# Mutating a minibinder against the EfeO-type cupredoxin-like domain-containing protein from Halorubrum

Target sequence: MKRREYLGCVSIMSVTMLSGCSGLDAEESGTVRAPDDALHNIDVEQGQTIRVEIDNREGFATDVILEDPGGNDVFNEIVETEGSFTHTAEQSGVFRVIIFPDGTASYEIYIED

Starting binder: SPFKEEGLYLMRAVGDIRRSMRRGMTEEVRRRIRKYRQKLIEFIKVAPEKFAAAARRLLESLQ

Computed backbone of the complex, before any changes:
Amino acid sequence: MKRREYLGCVSIMSVTMLSGCSGLDAEESGTVRAPDDALHNIDVEQGQTIRVEIDNREGFATDVILEDPGGNDVFNEIVETEGSFTHTAEQSGVFRVIIFPDGTASYEIYIED
Amino acid sequence: SPFKEEGLYLMRAVGDIRRSMRRGMTEEVRRRIRKYRQKLIEFIKVAPEKFAAAARRLLESLQ
Repeated sequence: MKRREYLGCVSIMSVTMLSGCSGLDAEESGTVRAPDDALHNIDVEQGQTIRVEIDNREGFATDVILEDPGGNDVFNEIVETEGSFTHTAEQSGVFRVIIFPDGTASYEIYIED
Repeated sequence: SPFKEEGLYLMRAVGDIRRSMRRGMTEEVRRRIRKYRQKLIEFIKVAPEKFAAAARRLLESLQ
């Protein structure tokens, strides 16, 4: 028999646990359409993991970039349909998430301990 | 598809240019804008509509 029927947090949604899916709350989220891009500055502590979820809703592709505090690219990925990208911060500071669609993209940015 | 490969190349290049524009509109950045606008214009003339539509949006983003 199945151990868990859900991947979600429904059973932990008691009054005290209504914020219990806290590891699932996006730091930033949105939809961006060409010719615009999205740029998010996020404060990250060393050891935290940054996770970026992308859904390329319209168009050919979306370019997704994470820059570290020094301005170096941590990743620079092309997403044609959907993608999930992570990085564990080696230093504290302001990271930049840049999302550049050629059509329409939706995104979620998480900071996880 | 050679159009897919060229389209992805142009998209990456435009993204790099836009980041450079944020850091400062130097003469080199202006030169790259002119170069890649021309590359996009030529690509649009020959590419299938799927790729040409995306390239038009990229061209618009260099304004």

All structures here were predicted, and each mutation's effect on binding was computed from those models rather than measured.

## Candidate 1: V to L at position 14

V14, on the binder's first helix, had no steady contact with the target. With leucine there, predicted binding was much weaker, and the starting sequence remained the working design.

L14 reached the target's F100, and binder R22 gained a salt bridge to target E67. However, binder M11 lost target I78, and binder R19 lost target I65 and I98. The longer side chain may have nudged the helix out of its seat.

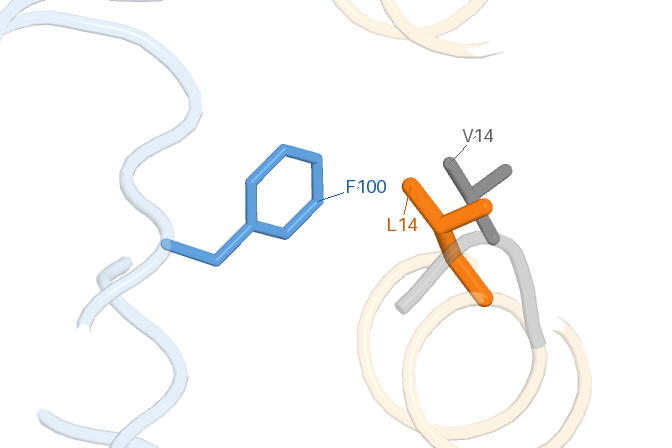
V to L at position 14 near target F100, with the old side chain gray, the new one orange and target residues blue. Only one of the repeated predictions is pictured each time, with dashes for its possible hydrogen bonds; the text follows the consensus of the predictions, so the two can differ.

## Candidate 2: M to F at position 11

The binder's M11, also on helix 1, lay against the target's A61, I78 and D102. This candidate ranked far worse and was dropped.

The ring added target T62, D63 and F100, and binder F43 reached target F60. But binder R19 lost its hold on target I65, E67 and I98. A rigid, bulky ring probably gained local contact at the expense of the fit farther along the helix.

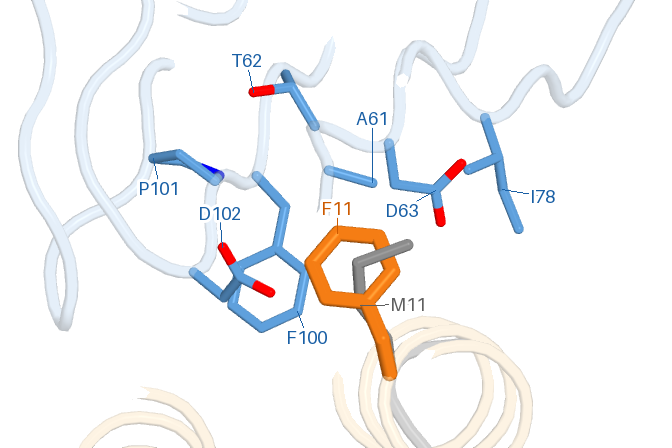
M to F at position 11, with target A61, T62, D63, I78, F100 and D102.

## Candidate 3: L to F at position 8

One turn earlier, the binder's L8 touched only the target's F60. Phenylalanine was predicted to strengthen binding, so this became the working design.

F8 kept that contact and extended to target I78 and E80, while binder R57 gained a salt bridge to target D102. This site apparently had room for a broad ring, which could cover the nonpolar surface between F60 and I78.

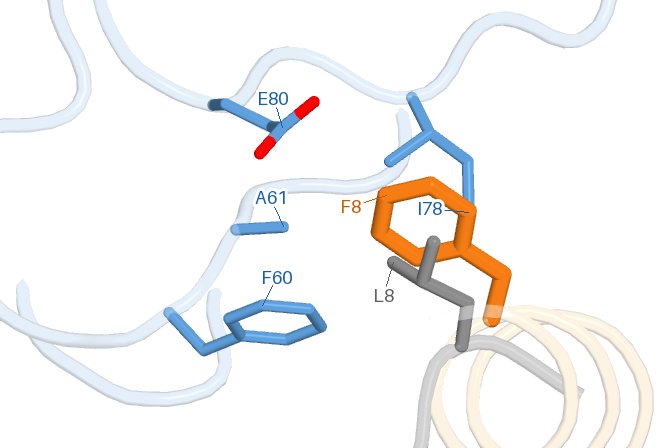
L to F at position 8, with target F60, A61, I78 and E80.

## Candidate 4: R to W at position 12

The binder's R12 hydrogen-bonded to both the side chain and backbone of target N76 and rested on I78. Tryptophan was expected to reduce affinity sharply, and arginine stayed.

W12 kept one hydrogen bond and the I78 contact, but the backbone bond disappeared, as did binder M11's contact with target D63. Arginine's flexibility and multiple donors probably suited N76 better than a stiff ring with a single donor.

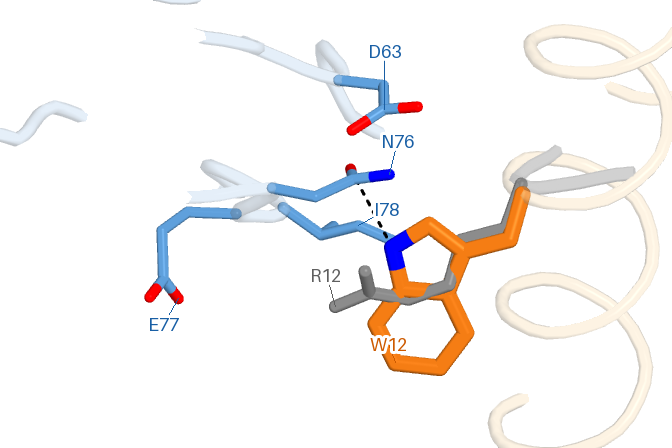
R to W at position 12, with target D63, N76, E77 and I78.

## Candidate 5: R to G at position 18

The binder's R18 formed a salt bridge with target D37, hydrogen-bonded to the P35 backbone and leaned on F100. The glycine candidate ranked far worse and was discarded.

The complex could not be modelled with confidence, so there were no new contacts to interpret. Losing the charged anchor was a likely cause, and glycine may also have loosened the helix.

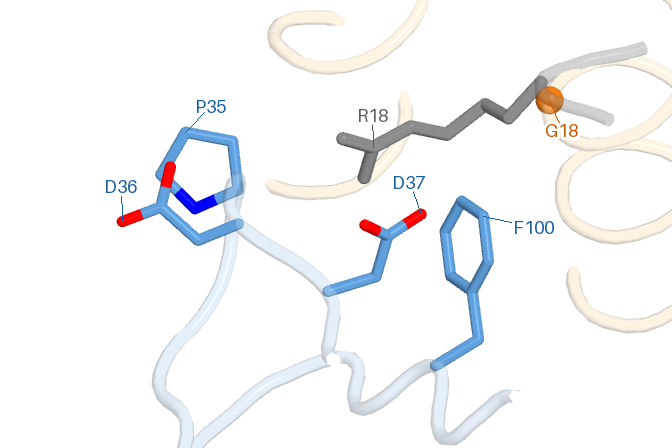
R to G at position 18, with target P35, D36, D37 and F100.

## Candidate 6: G to S at position 15

The binder's G15, in the middle of helix 1, only grazed the target's F100. Serine was expected to enhance affinity and joined F8 in the working design.

S15 hydrogen-bonded to target D63 and sat against both D63 and F100. Binder V14, L58 and S61 also gained contact with F100, although binder R19 lost it and R57 lost its salt bridge to target D102. A small hydroxyl side chain seemed to fill a gap while giving the aspartate a partner.

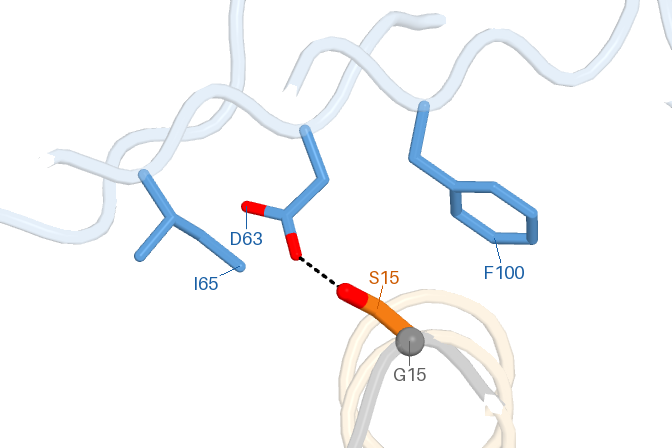
G to S at position 15, with target D63, I65 and F100.

## Candidate 7: M to L at position 11

In the working design, M11 now contacted the target's A61, T62, D63, I78 and D102. Predicted binding was stronger with leucine, which was carried forward alongside F8 and S15.

L11 kept the first four partners and exchanged D102 for F100. Trading an acidic neighbor for an aromatic one suits a hydrophobic side chain, and leucine probably filled the space without the crowding suspected for phenylalanine.

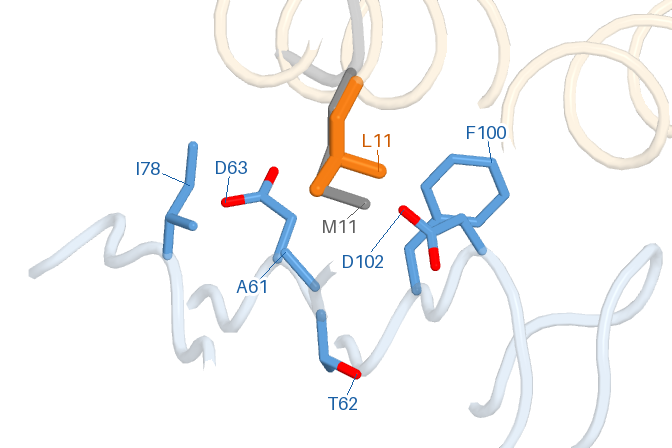
M to L at position 11, with target A61, T62, D63, I78, F100 and D102.

## Candidate 8: G to V at position 7

G7, early in the binder's first helix, made only glancing contact with target F60. Valine ranked about the same and was not adopted.

V7 settled against F60, as did binder K50 and A54, and binder F8 reached target A61. Meanwhile, binder K4 lost F60 and R57 lost target G103. The extra contact around F60 apparently brought no net benefit.

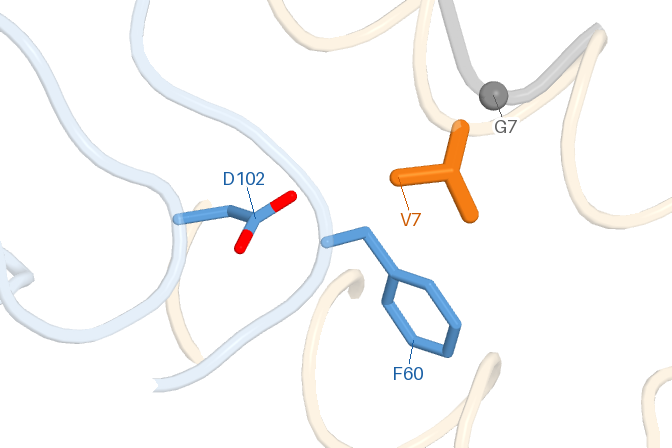
G to V at position 7, with target F60 and D102.

## Candidate 9: L to F at position 58

On the binder's third helix, L58 lay against the target's F100 and D102. The mutation was predicted to weaken binding, so leucine was retained.

F58 had the same two partners. Binder F8 gained target A61 and A54 gained target F60, but binder K4, R18 and R57 lost their packing against target F60, F100 and D102, respectively. The larger ring may have displaced its neighbors without finding new surface.

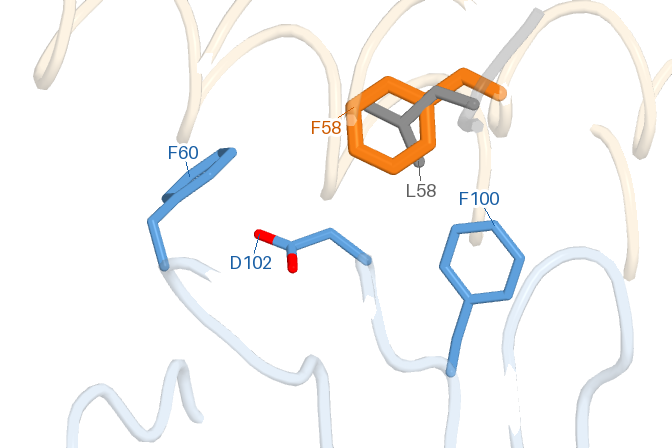
L to F at position 58, with target F60, F100 and D102.

## Candidate 10: R to E at position 19

The binder's R19 stretched across target I65 and I98 and formed salt bridges with E67 and D73. Reversing its charge was expected to hurt badly, and the mutation was rejected.

E19 found a salt bridge with target R96, but it sat close to the negative E67 and kept none of arginine's contacts. Repulsion and lost packing probably outweighed the new pairing.

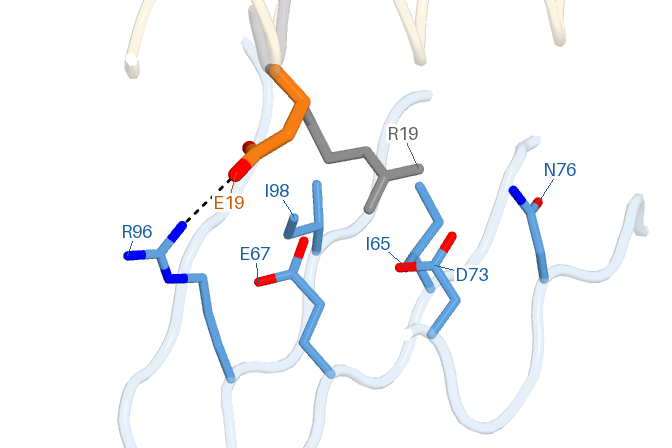
R to E at position 19, with target I65, E67, D73, N76, R96 and I98.

## Candidate 11: E to V at position 60

Near the end of helix 3, the binder's E60 touched target P35. Valine left predicted binding essentially unchanged, and the working design stood.

V60 made the same contact, suggesting that glutamate's charge contributed little beside this loop proline.

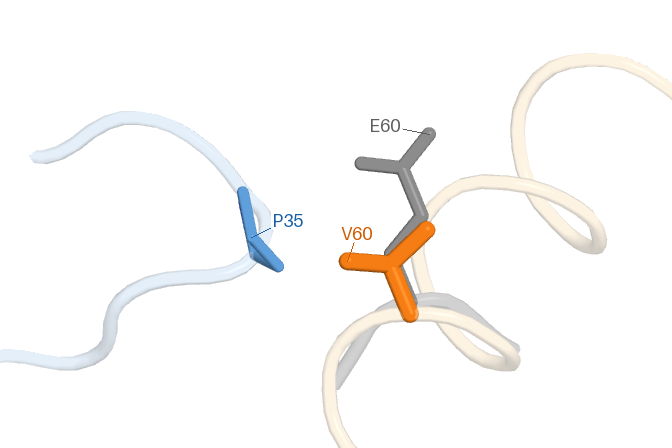
E to V at position 60, with target P35.

## Candidate 12: R to L at position 18

At this stage, the binder's R18 paired with target D37 and rested on F100. Leucine ranked far worse and was set aside.

As with glycine, no reliable binding arrangement emerged. Leucine favors helices and offers nonpolar bulk, so the two results together pointed to a need for arginine's charge and reach.

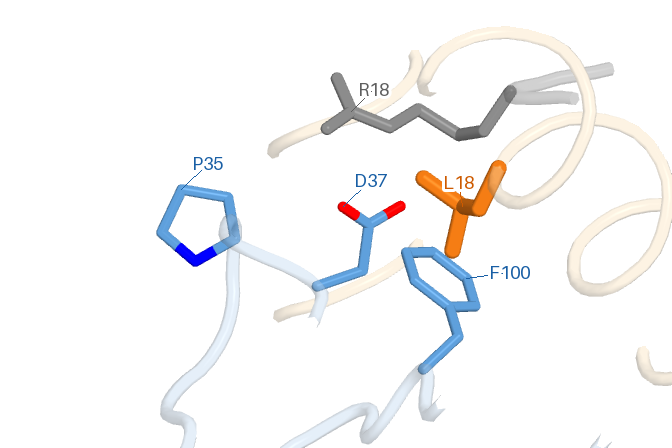
R to L at position 18, overlaid on the earlier design's pose, with target P35, D37 and F100.

## Candidate 13: E to I at position 60

The binder's E60 still had target P35 as its only partner. Isoleucine was expected neither to help nor to hurt, so glutamate stayed.

I60 simply took over the P35 contact. A little more hydrocarbon than valine apparently found nothing further to bury.

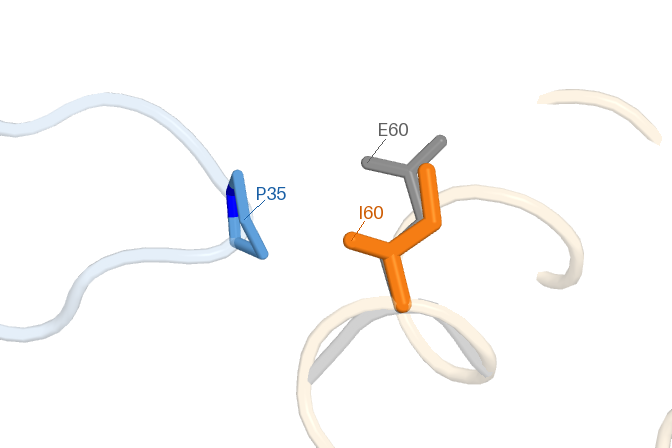
E to I at position 60, with target P35.

## Candidate 14: V to I at position 14

Since the arrival of S15, the binder's V14 had been touching target F100. Predicted binding with isoleucine was about level, and the working design kept valine.

I14 held that contact, and binder F8 picked up target A61. Isoleucine shares valine's branching next to the backbone, which may explain why it was tolerated, although leucine had been tried in an earlier design.

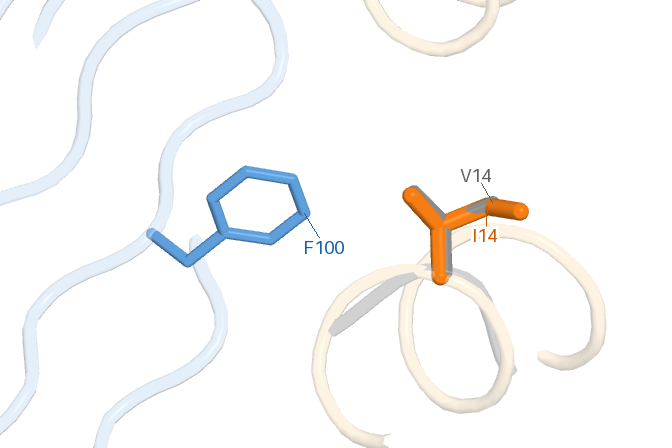
V to I at position 14, with target F100.

## Candidate 15: G to A at position 7

The binder's G7 still just brushed target F60. No real change in affinity was expected from alanine, and it was not kept.

Its methyl group met F60, with no other contacts changing. As with valine, covering more of that ring from here seemed to matter little.

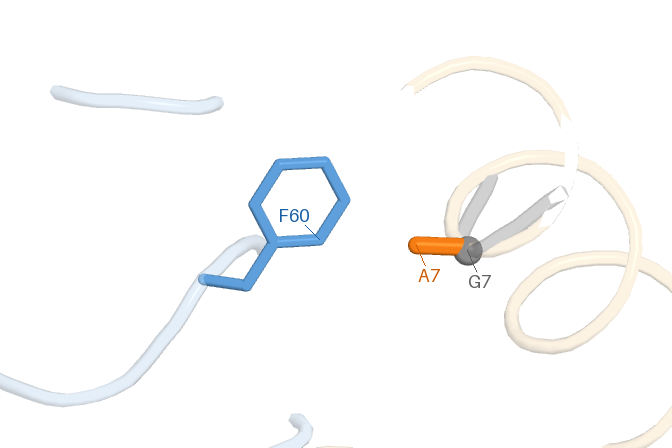
G to A at position 7, with target F60.

## Candidate 16: E to W at position 60

Here the binder's E60, beside target P35, gave way to the largest side chain. The candidate ranked about the same, leaving the working design unchanged.

Even W60 touched only P35. Such indifference to size and charge suggested an exposed position at the rim of the interface.

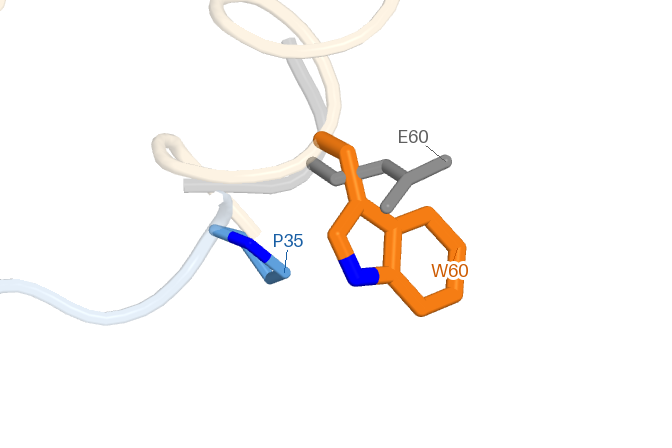
E to W at position 60, with target P35.

## Candidate 17: L to T at position 11

The binder's L11 nestled among target A61, T62, D63, I78 and F100. Threonine was predicted to weaken binding greatly and was not taken forward.

T11 hydrogen-bonded to target D102 but kept only A61 of leucine's partners, while binder F8 also reached A61. The short, polar side chain probably left the site underfilled, a loss the hydrogen bond could not offset.

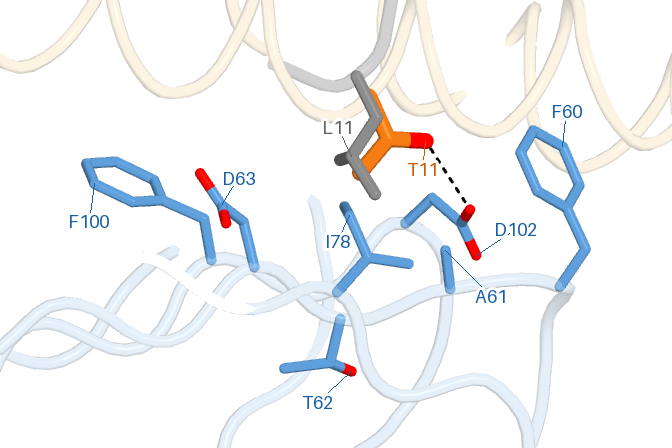
L to T at position 11, with target F60, A61, T62, D63, I78, F100 and D102.

## Candidate 18: V to Q at position 14

The binder's V14 still rested against target F100. With glutamine the candidate ranked worse, so valine remained.

Q14 also touched F100, and a few contacts appeared elsewhere, including a hydrogen bond from binder R18 to the target's P35 backbone. However, binder A54 lost target D102, and R57 lost target A34 and G103. Like leucine, glutamine may have extended too far and disturbed nearby packing, this time along helix 3.

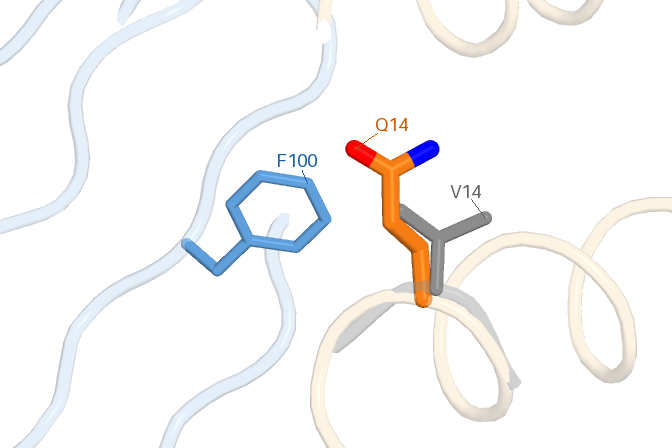
V to Q at position 14, with target F100.

## What this target wants from a binder

The best design was candidate 7, which combined L to F at position 8, G to S at position 15 and M to L at position 11. It ranked far better than the start, and its interface was predicted with confidence.

Final binder: SPFKEEGFYLLRAVSDIRRSMRRGMTEEVRRRIRKYRQKLIEFIKVAPEKFAAAARRLLESLQ

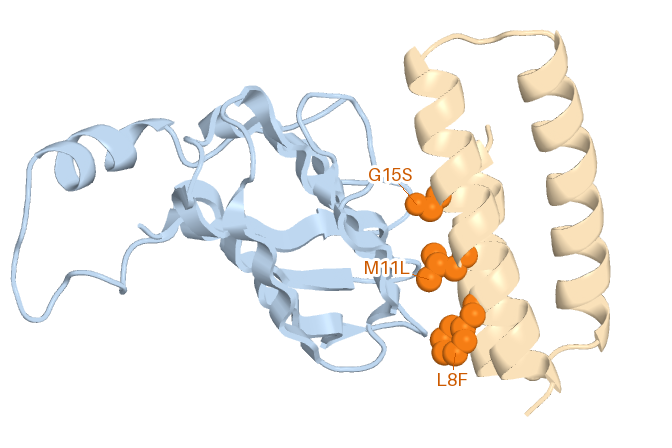
The whole final complex, with the target pale blue, the binder pale orange and the mutated side chains as orange spheres.

The predictions favored a snug center on binder helix 1: an aromatic ring at position 8 spanning target F60 and I78, a medium-sized aliphatic side chain at 11 between target I78 and F100, and a small hydroxyl at 15 for target D63. Valine or isoleucine suited position 14, and leucine suited 58 on helix 3, both against target F100.

Around that center, they favored arginine at binder position 12 for target N76, at 18 for target D37, and at 19 for target E67 and D73. Binder K4 and R22 also formed modelled salt bridges but were never varied. Positions 7 and 60 tolerated every replacement tried, without predicted gain.

The changes to avoid, according to the predictions, were replacing those three arginines, adding a ring at 11 or 58, making 11 small and polar, and putting leucine or glutamine at 14. A new contact was not enough by itself, especially when established ones were lost elsewhere.